# Designing a minibinder for a Rap1a immunity protein domain

The target is a Rap1a immunity protein domain-containing protein from a Gammaproteobacteria bacterium.

Target sequence: MTSNYIHKQLIRHTLLSLWFLFVMANSANAADMAGRYLVSGVGKDSCRSFVDADGVGKSYYRTWLSGYITSHNYNSEETYSVVNKKTVDELEAWLRGYCFSNTTHTYEQAVKNLMRKLEYFKKKNFYDK

Starting binder: MSLKEEILKRLEELIKMVEKADDFDEFEEANLIDKAWNVYKIMVKRAAEEGISEEKKDKAEELSKELMGLLTEDEIDPEKAKEVIEELKEVVKQ

Structure prediction before any mutation:
């Protein structure tokens, strides 16, 4: 009688523990199994390349940024627009400053840091001011 | 006005902006960064036109990178940024 009760409680705790481990593992499933991901396009360029870009080159970085922002908004909870009312010129000014002080970083690293900075001022819902 | 005088004038303007930077909104912050970048571009132009020594050119670049690092932090430290700009002024004065 007591032994069967203890076995049932052990199985229940074991199942809850396995469920918890399963949930924790799934919450860590960004990138591949080793946490790696490929950066494509100009996002893998150095910050030096971004800072040195001319008019045509600048348009490639601007287009890449726009795609990154769109994906960020879609994949982030409670995020209609991470950039909110900021202009692309304001975003590029910050990115240029970051990249000038971090010339060996990648453009994607700079943009990822920009998203983190913008998070506190994001527009959460379509109807928000 | 000479490039040297223009650079020094713009660095004084940056000091005054930086002293208020802890109260800046994101537009004012971006404007500060853009003005700091424009000063750096003028310093590069001066080095090319006036034959500024490699030592002074490298020091100005180093300080400009340090300044941009400070201006792109989550919270701008006005006192540290001002110190870097004062060092830039000394390099520019020769």
């Amino acid at each position: 009688m007591t032994s069967n009760y203890i076995h049932k409680q052990l199985i229940r705790h074991t199942l809850l523990s396995l469920w918890f481990l399963f949930v924790m593992a799934n919450s860590a499933n960004a990138a591949d199994m080793a946490g790696r991901y490929l950066v494509s396009g100009v996002g893998k360029d150095s910050c030096r390349s971004f800072v040195d870009a001319d008019g045509v080159g600048k348009s490639y970085y601007r287009t890449w940024l726009s795609g990154y922002i769109t994906s960020h908004n879609y994949n982030s909870e409670e995020t209609y627009s991470v950039v909110n009312k900021k202009t692309v010129d304001e975003l590029e000014a910050w990115l240029r400053g970051y990249c000038f002080s971090n010339t060996t970083h990648t453009y994607e690293q700079a943009v990822k840091n920009l998203m983190r900075k913008l998070e506190y001022f994001k527009k959460k819902n379509f109807y928000d001011k | 006005m000479s490039l040297k005088e223009e650079i020094l004038k713009r660095l004084e303007e940056l000091i005054k902006m930086v002293e208020k930077a802890d109260d800046f909104d994101e537009f004012e912050e971006a404007n500060l960064i853009d003005k700091a970048w424009n000063v750096y571009k003028i310093m590069v132009k001066r080095a090319a036109e006036e034959g500024i020594s490699e030592e002074k050119k490298d020091k100005a670049e180093e300080l400009s990178k340090e300044l941009m690092g400070l201006l792109t932090e989550d919270e701008i430290d006005p006192e540290k940024a001002k110190e870097v700009i004062e060092e830039l002024k000394e390099v520019v004065k020769q």

All structures and outcomes here are computed, not measured: each effect reflects how a structure prediction model scores the interface.

## Helices 2 and 3 against target F100 and K117

The first mutant carries E61D, shortening a glutamate on binder helix 3 that only grazes target F100. It scores far below the starting design, which remains the incumbent, the best design so far. D61 has no stable contact with the target, but losing so faint a touch does not explain so large a drop.

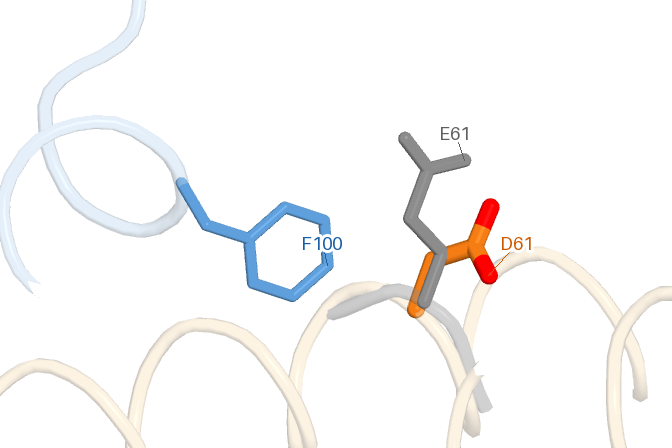
E61D near target F100, with the old side chain in gray, the new one in orange and the target residue in blue. The close-ups each come from a single predicted structure, whose polar contacts are dashed; the text follows the consensus of the predictions, so the two can differ.

The next mutant combines E26Q, E29Y, E61Y and K65I. On binder helix 2, E26 lies against target K86 and F121, forming a salt bridge with the lysine, while E29 pairs with target K117. On helix 3, E61 grazes target F100 and K65 rests on it. The result is a large predicted loss. The model cannot place this binder with confidence; removing two salt bridges may contribute, but no single mutation can be blamed.

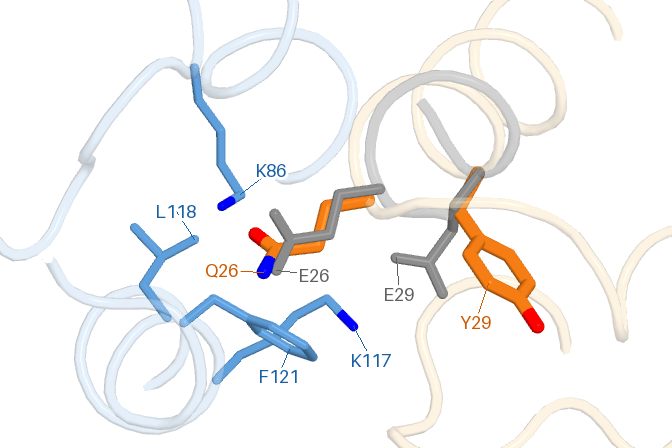
E26Q and E29Y, overlaid on the earlier pose, with target K86, K117, L118 and F121.

E29R alone reverses the charge of the binder residue paired with target K117. This mutant underperforms badly in silico. Its placement is unreliable, so the reason must be inferred: arginine beside a lysine would turn attraction into repulsion.

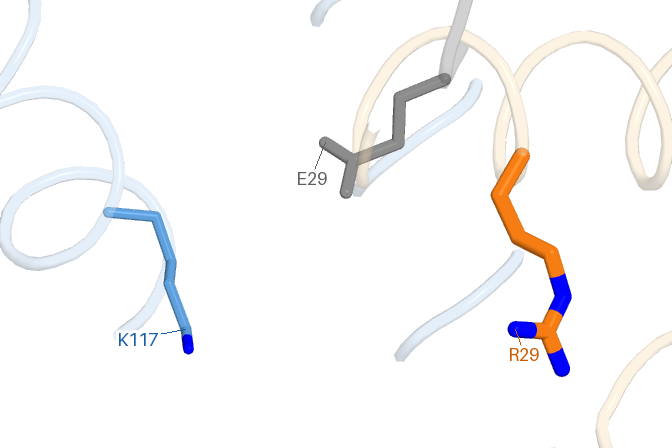
E29R with target K117.

F27Y, E29L, Y40D and K65L come together. In the incumbent, F27 on helix 2 leans on target E90, E29 pairs with target K117, and Y40 and K65 meet target F100 from helices 2 and 3. By the model, the mutant is far less likely to bind. No dependable pose emerges. Aspartate is a poor substitute for a ring beside phenylalanine, though that is only one possible cause.

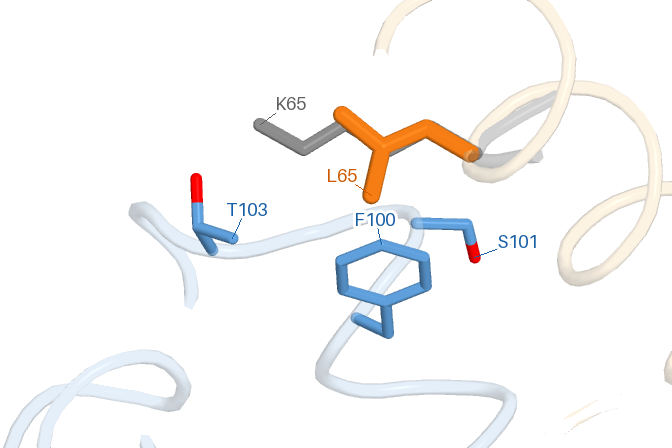
K65L, overlaid on the earlier pose, with target F100, S101 and T103.

K65L by itself replaces the binder lysine that rests on target F100. The predicted loss is large. The binder sits differently, and L65 finds no lasting partner. Lysine's long, flexible chain may lie along the ring while keeping its charge in water, which a shorter, branched side chain cannot reproduce. This mutation could also suffice to explain the previous result.

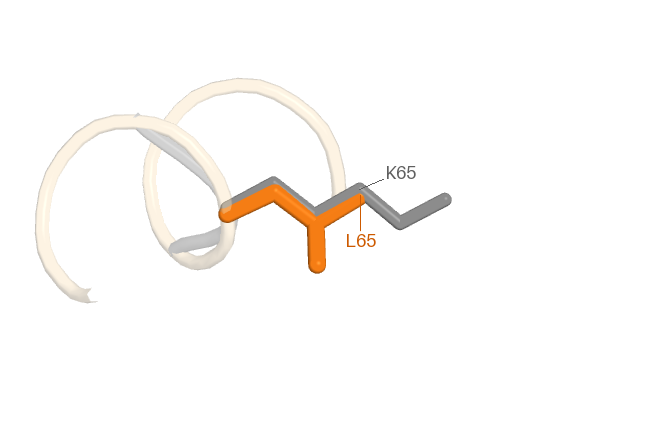
K65L, with the earlier binder overlaid on the new pose and no target residue near enough to draw.

Another mutant joins E29Y, D34E, Y40E and E61M. Beforehand, E29 and D34 on binder helix 2 form salt bridges with target K117 and R96 respectively, while Y40 and, faintly, E61 touch target F100. It scores below the incumbent. In an altered pose, E34 keeps the bridge to R96 and reaches target A93, but the other three new residues make no consistent contact. Their disengagement may account for the loss, though their effects cannot be separated.

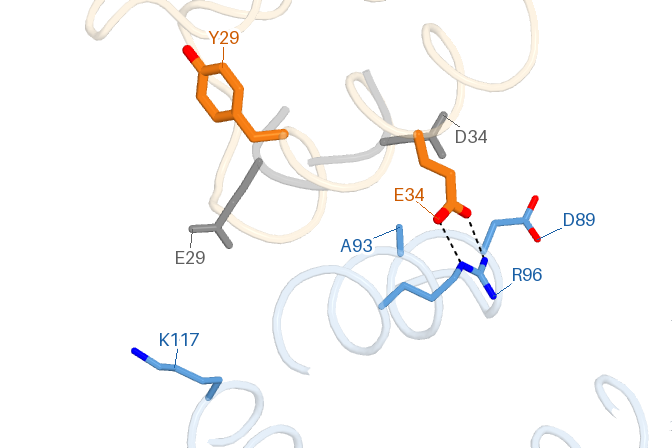
D34E and E29Y with target D89, A93, R96 and K117.

## Helix 3 against target G97 to S101

M68L alters a methionine on binder helix 3 that covers target G97 and F100. In silico, it underperforms by a wide margin. The pose changes, and L68 has no settled contact. Glycine leaves a shallow space on the target helix, which flexible methionine probably fits better than branched leucine.

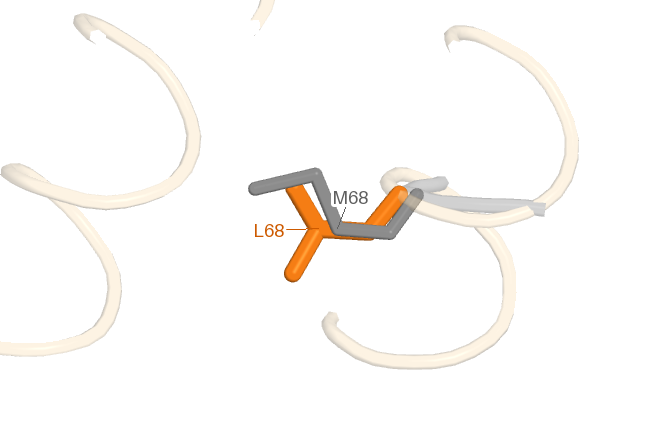
M68L, with the earlier binder overlaid on the new pose and no target residue within drawing range.

One position along, G69Y puts a large ring where the binder's glycine just brushes target S101. The mutant scores far below the incumbent. The model finds no convincing arrangement for the pair, perhaps because the helices approach too closely here to admit tyrosine.

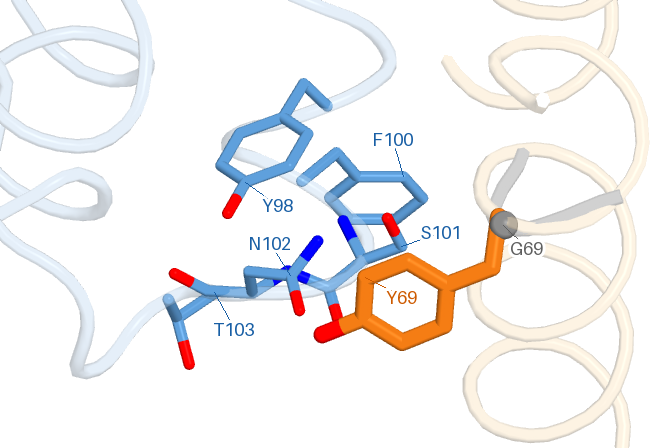
G69Y, overlaid on the earlier pose, with target Y98, F100, S101, N102 and T103.

## Helix 2 against target E90, W94 and F121

E26F swaps an aromatic ring for the binder glutamate that touches target F121 and forms a salt bridge with target K86. It outperforms the starting design in silico and becomes the incumbent. F26 nestles among target E90, L91, W94, L114, K117, L118 and F121. Elsewhere, binder E29 now touches F121, and binder loop residues E73 and D74 gain backbone hydrogen bonds to K117. Filling this largely hydrophobic pocket is apparently worth more than the salt bridge.

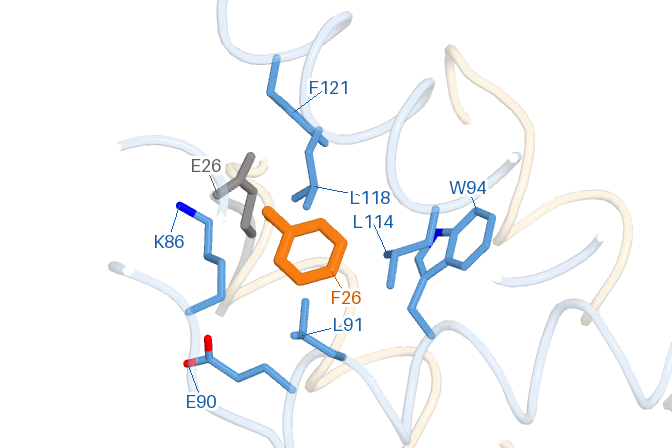
E26F with target K86, E90, L91, W94, L114, L118 and F121.

On that background come F26Y, S64Y, G69Q and T72M. Binder F26 occupies the pocket; on helix 3, S64 touches target F100, G69 skims target S101, and T72 sits against target W94, G97 and Y98. A large predicted loss follows. The pose is too uncertain to read. A buried hydroxyl at position 26 could be costly, as could three larger side chains on helix 3, but neither idea is tested alone.

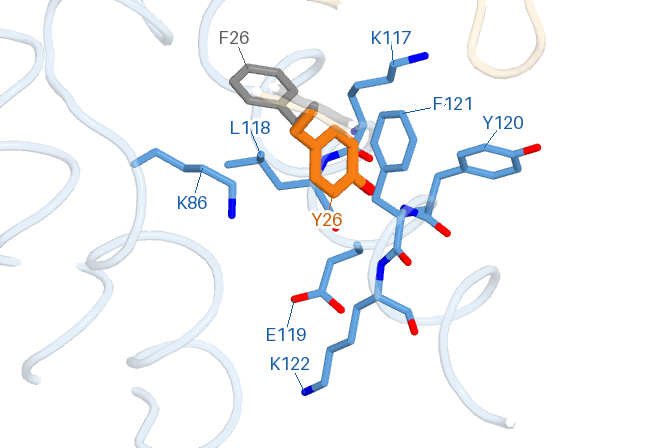
F26Y, overlaid on the earlier pose, with target K86 and K117 through K122.

The next mutant carries K16E, F27T, E29A and E86K. Binder K16 and E86, on helices 1 and 4, have no regular target partner; F27 leans on target E90, and E29 pairs with target K117 and touches F121. The model rates this mutant more likely to bind, so all four mutations join E26F in the incumbent.

T27 both touches target E90 and hydrogen bonds to it, while binder E16, A29 and K86 make no stable contact. Binder S64 and M68 lose their contacts with target F100, and D74 loses one with target Y120. A hydroxyl plausibly suits the E90 carboxylate better than a phenyl ring, but the credit belongs to the group. The salt bridge from position 29 is evidently dispensable in this setting.

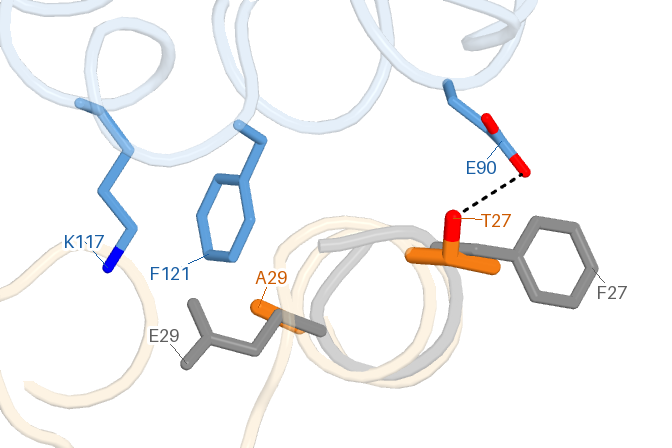
F27T and E29A with target E90, K117 and F121.

A30R lengthens a small residue on binder helix 2 that sits against target E90. The mutant scores below the incumbent. R30 forms a salt bridge with E90 and touches target A93, and helix 3 gains contacts with target F100 and S101. However, binder T27 loses its hold on E90, including the hydrogen bond, and F26 loses target K117. Arginine seems to win its contacts at its neighbours' expense.

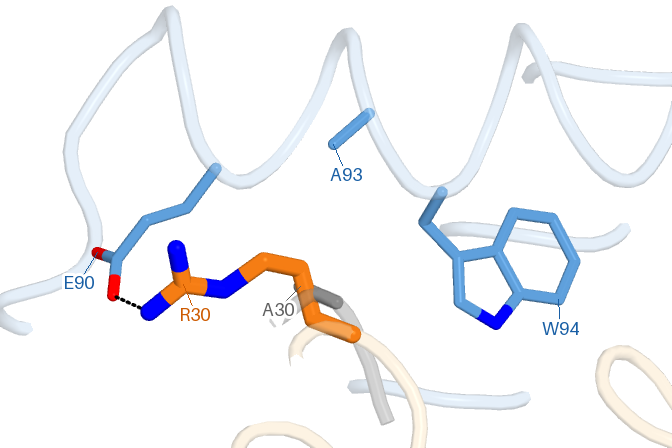
A30R with target E90, A93 and W94.

## The contact at target F100 and the loop after helix 3

Y40R replaces the binder tyrosine lying on target F100. The prediction is essentially unchanged, and the incumbent keeps Y40. R40 still lies on F100, binder S64 and M68 regain that ring, and binder K65 is no longer close to the like charge of target R48. Arginine's long chain and flat tip can probably stand in for the aromatic surface.

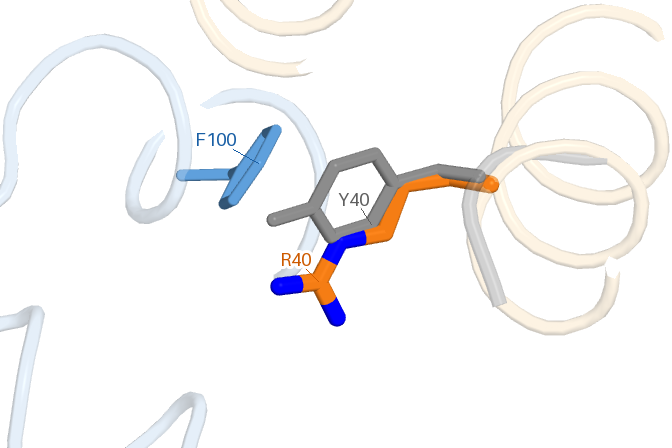
Y40R with target F100.

K20E, D22G, V39S and E73A are tried together. Binder K20 on helix 1, D22 in a loop and V39 on helix 2 have no persistent target contact, while E73 makes a backbone hydrogen bond to target K117. The mutant scores about level with the incumbent and is not carried forward. The first three positions still lack partners, and A73 keeps the bond, as expected for an interaction that needs no particular side chain.

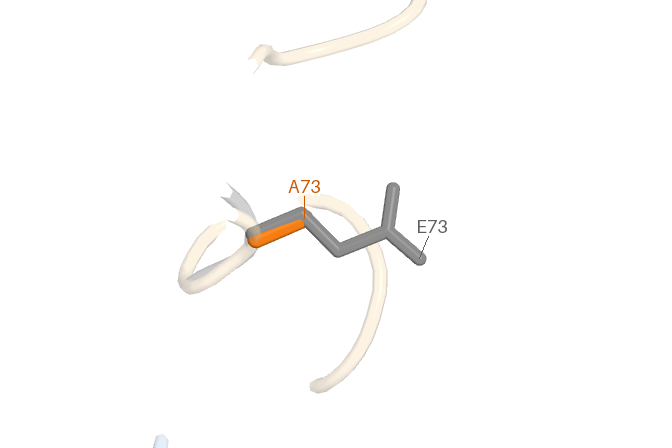
E73A, with no target residue close enough to draw.

L71H, T72D, E73D and D74P rewrite the end of binder helix 3 and the adjoining loop. L71 lightly touches target W94, T72 sits against target W94, G97 and Y98, both loop residues bond to target K117 through the backbone, and D74 pairs with target R116. By the model, binding becomes far less likely.

H71 now meets W94, G97 and Y98 and hydrogen bonds to the Y98 backbone. The bonds to K117 survive, and helix 3 adds contacts with target F100 and S101. Yet D72 hardly reaches Y98, and P74 cannot form the salt bridge. A charge beside aromatic residues and the missing bridge are both plausible costs.

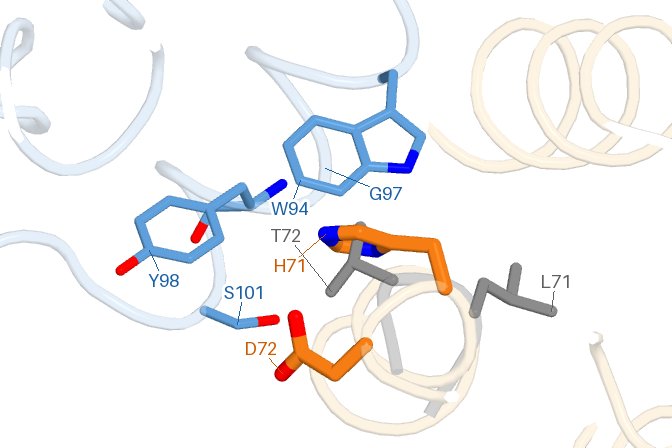
L71H and T72D with target W94, G97, Y98 and S101.

## Helix 2 against target A93 and W94

A30N places an amide where the binder's alanine meets target E90. It underperforms the incumbent in silico. N30 keeps that contact and hydrogen bonds to the backbone of target W94, and binder S64 and M68 return to target F100, but T27 no longer rests against E90. As with arginine, a larger residue here appears to disturb its neighbour.

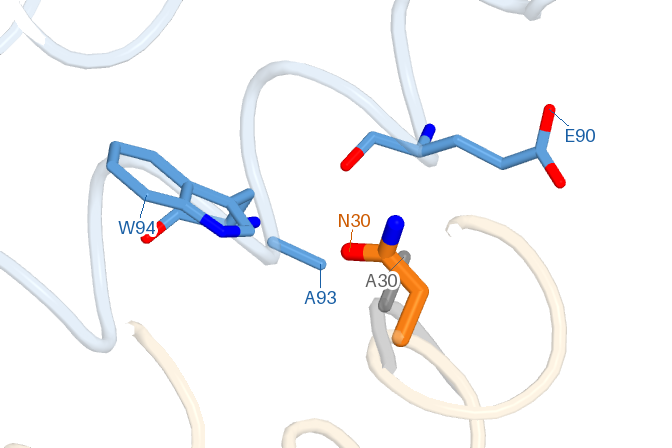
A30N with target E90, A93 and W94.

I33F enlarges the helix 2 isoleucine that rests on target W94. The outcome is a large predicted loss. F33 touches target A93 as well as W94, and binder S64 and M68 again reach target F100. These contacts do not explain the drop, although the rigid ring may fit poorly between the helices.

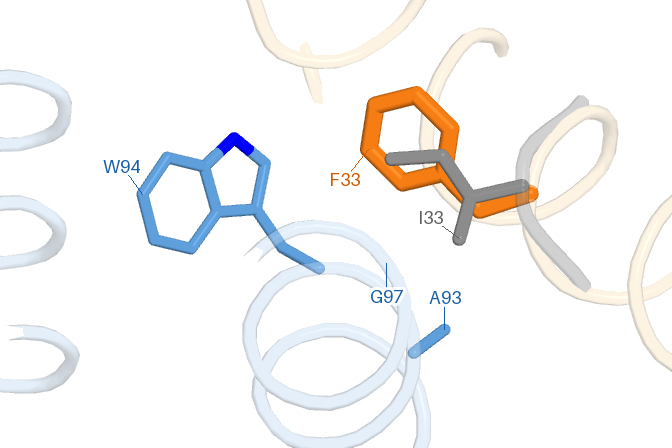
I33F with target A93, W94 and G97.

## The whole interface

The best design carries K16E, E26F, F27T, E29A and E86K. It scores far above the start, and its interface is predicted with confidence.

Final binder: MSLKEEILKRLEELIEMVEKADDFDFTEAANLIDKAWNVYKIMVKRAAEEGISEEKKDKAEELSKELMGLLTEDEIDPEKAKEVIKELKEVVKQ

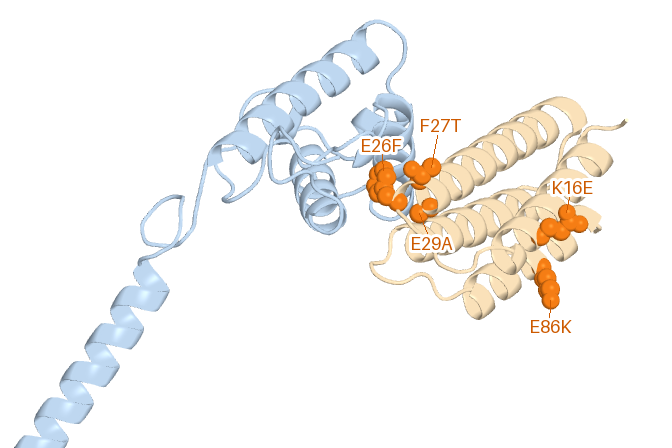
The final complex, with the target in pale blue, the binder in pale orange and side chains that differ from the start as orange spheres.

The predictions most clearly favor phenylalanine at binder position 26, in the pocket lined by target L91, W94, L114, L118 and F121. Nearby, they favor a small alanine at 30 and isoleucine over phenylalanine at 33. Threonine at 27 offers target E90 a hydrogen bond, though its benefit is never isolated.

A second patch surrounds target G97 and F100. Binder W37, never mutated, spans target V51, R96 and F100, and position 40 accepts tyrosine or arginine. On helix 3, the model prefers the long, unbranched K65 and M68, even with K65 near target R48, and glycine over tyrosine at 69. The favored design also retains T72 against target W94, G97 and Y98, loop backbone bonds to target K117, and D74 paired with target R116.

The predictions argue against arginine at binder position 29, leucine at 65 or 68, and added bulk at 30, 33 or 69. Extra contacts alone are a poor guide on this target, since several mutants gain them and still score lower.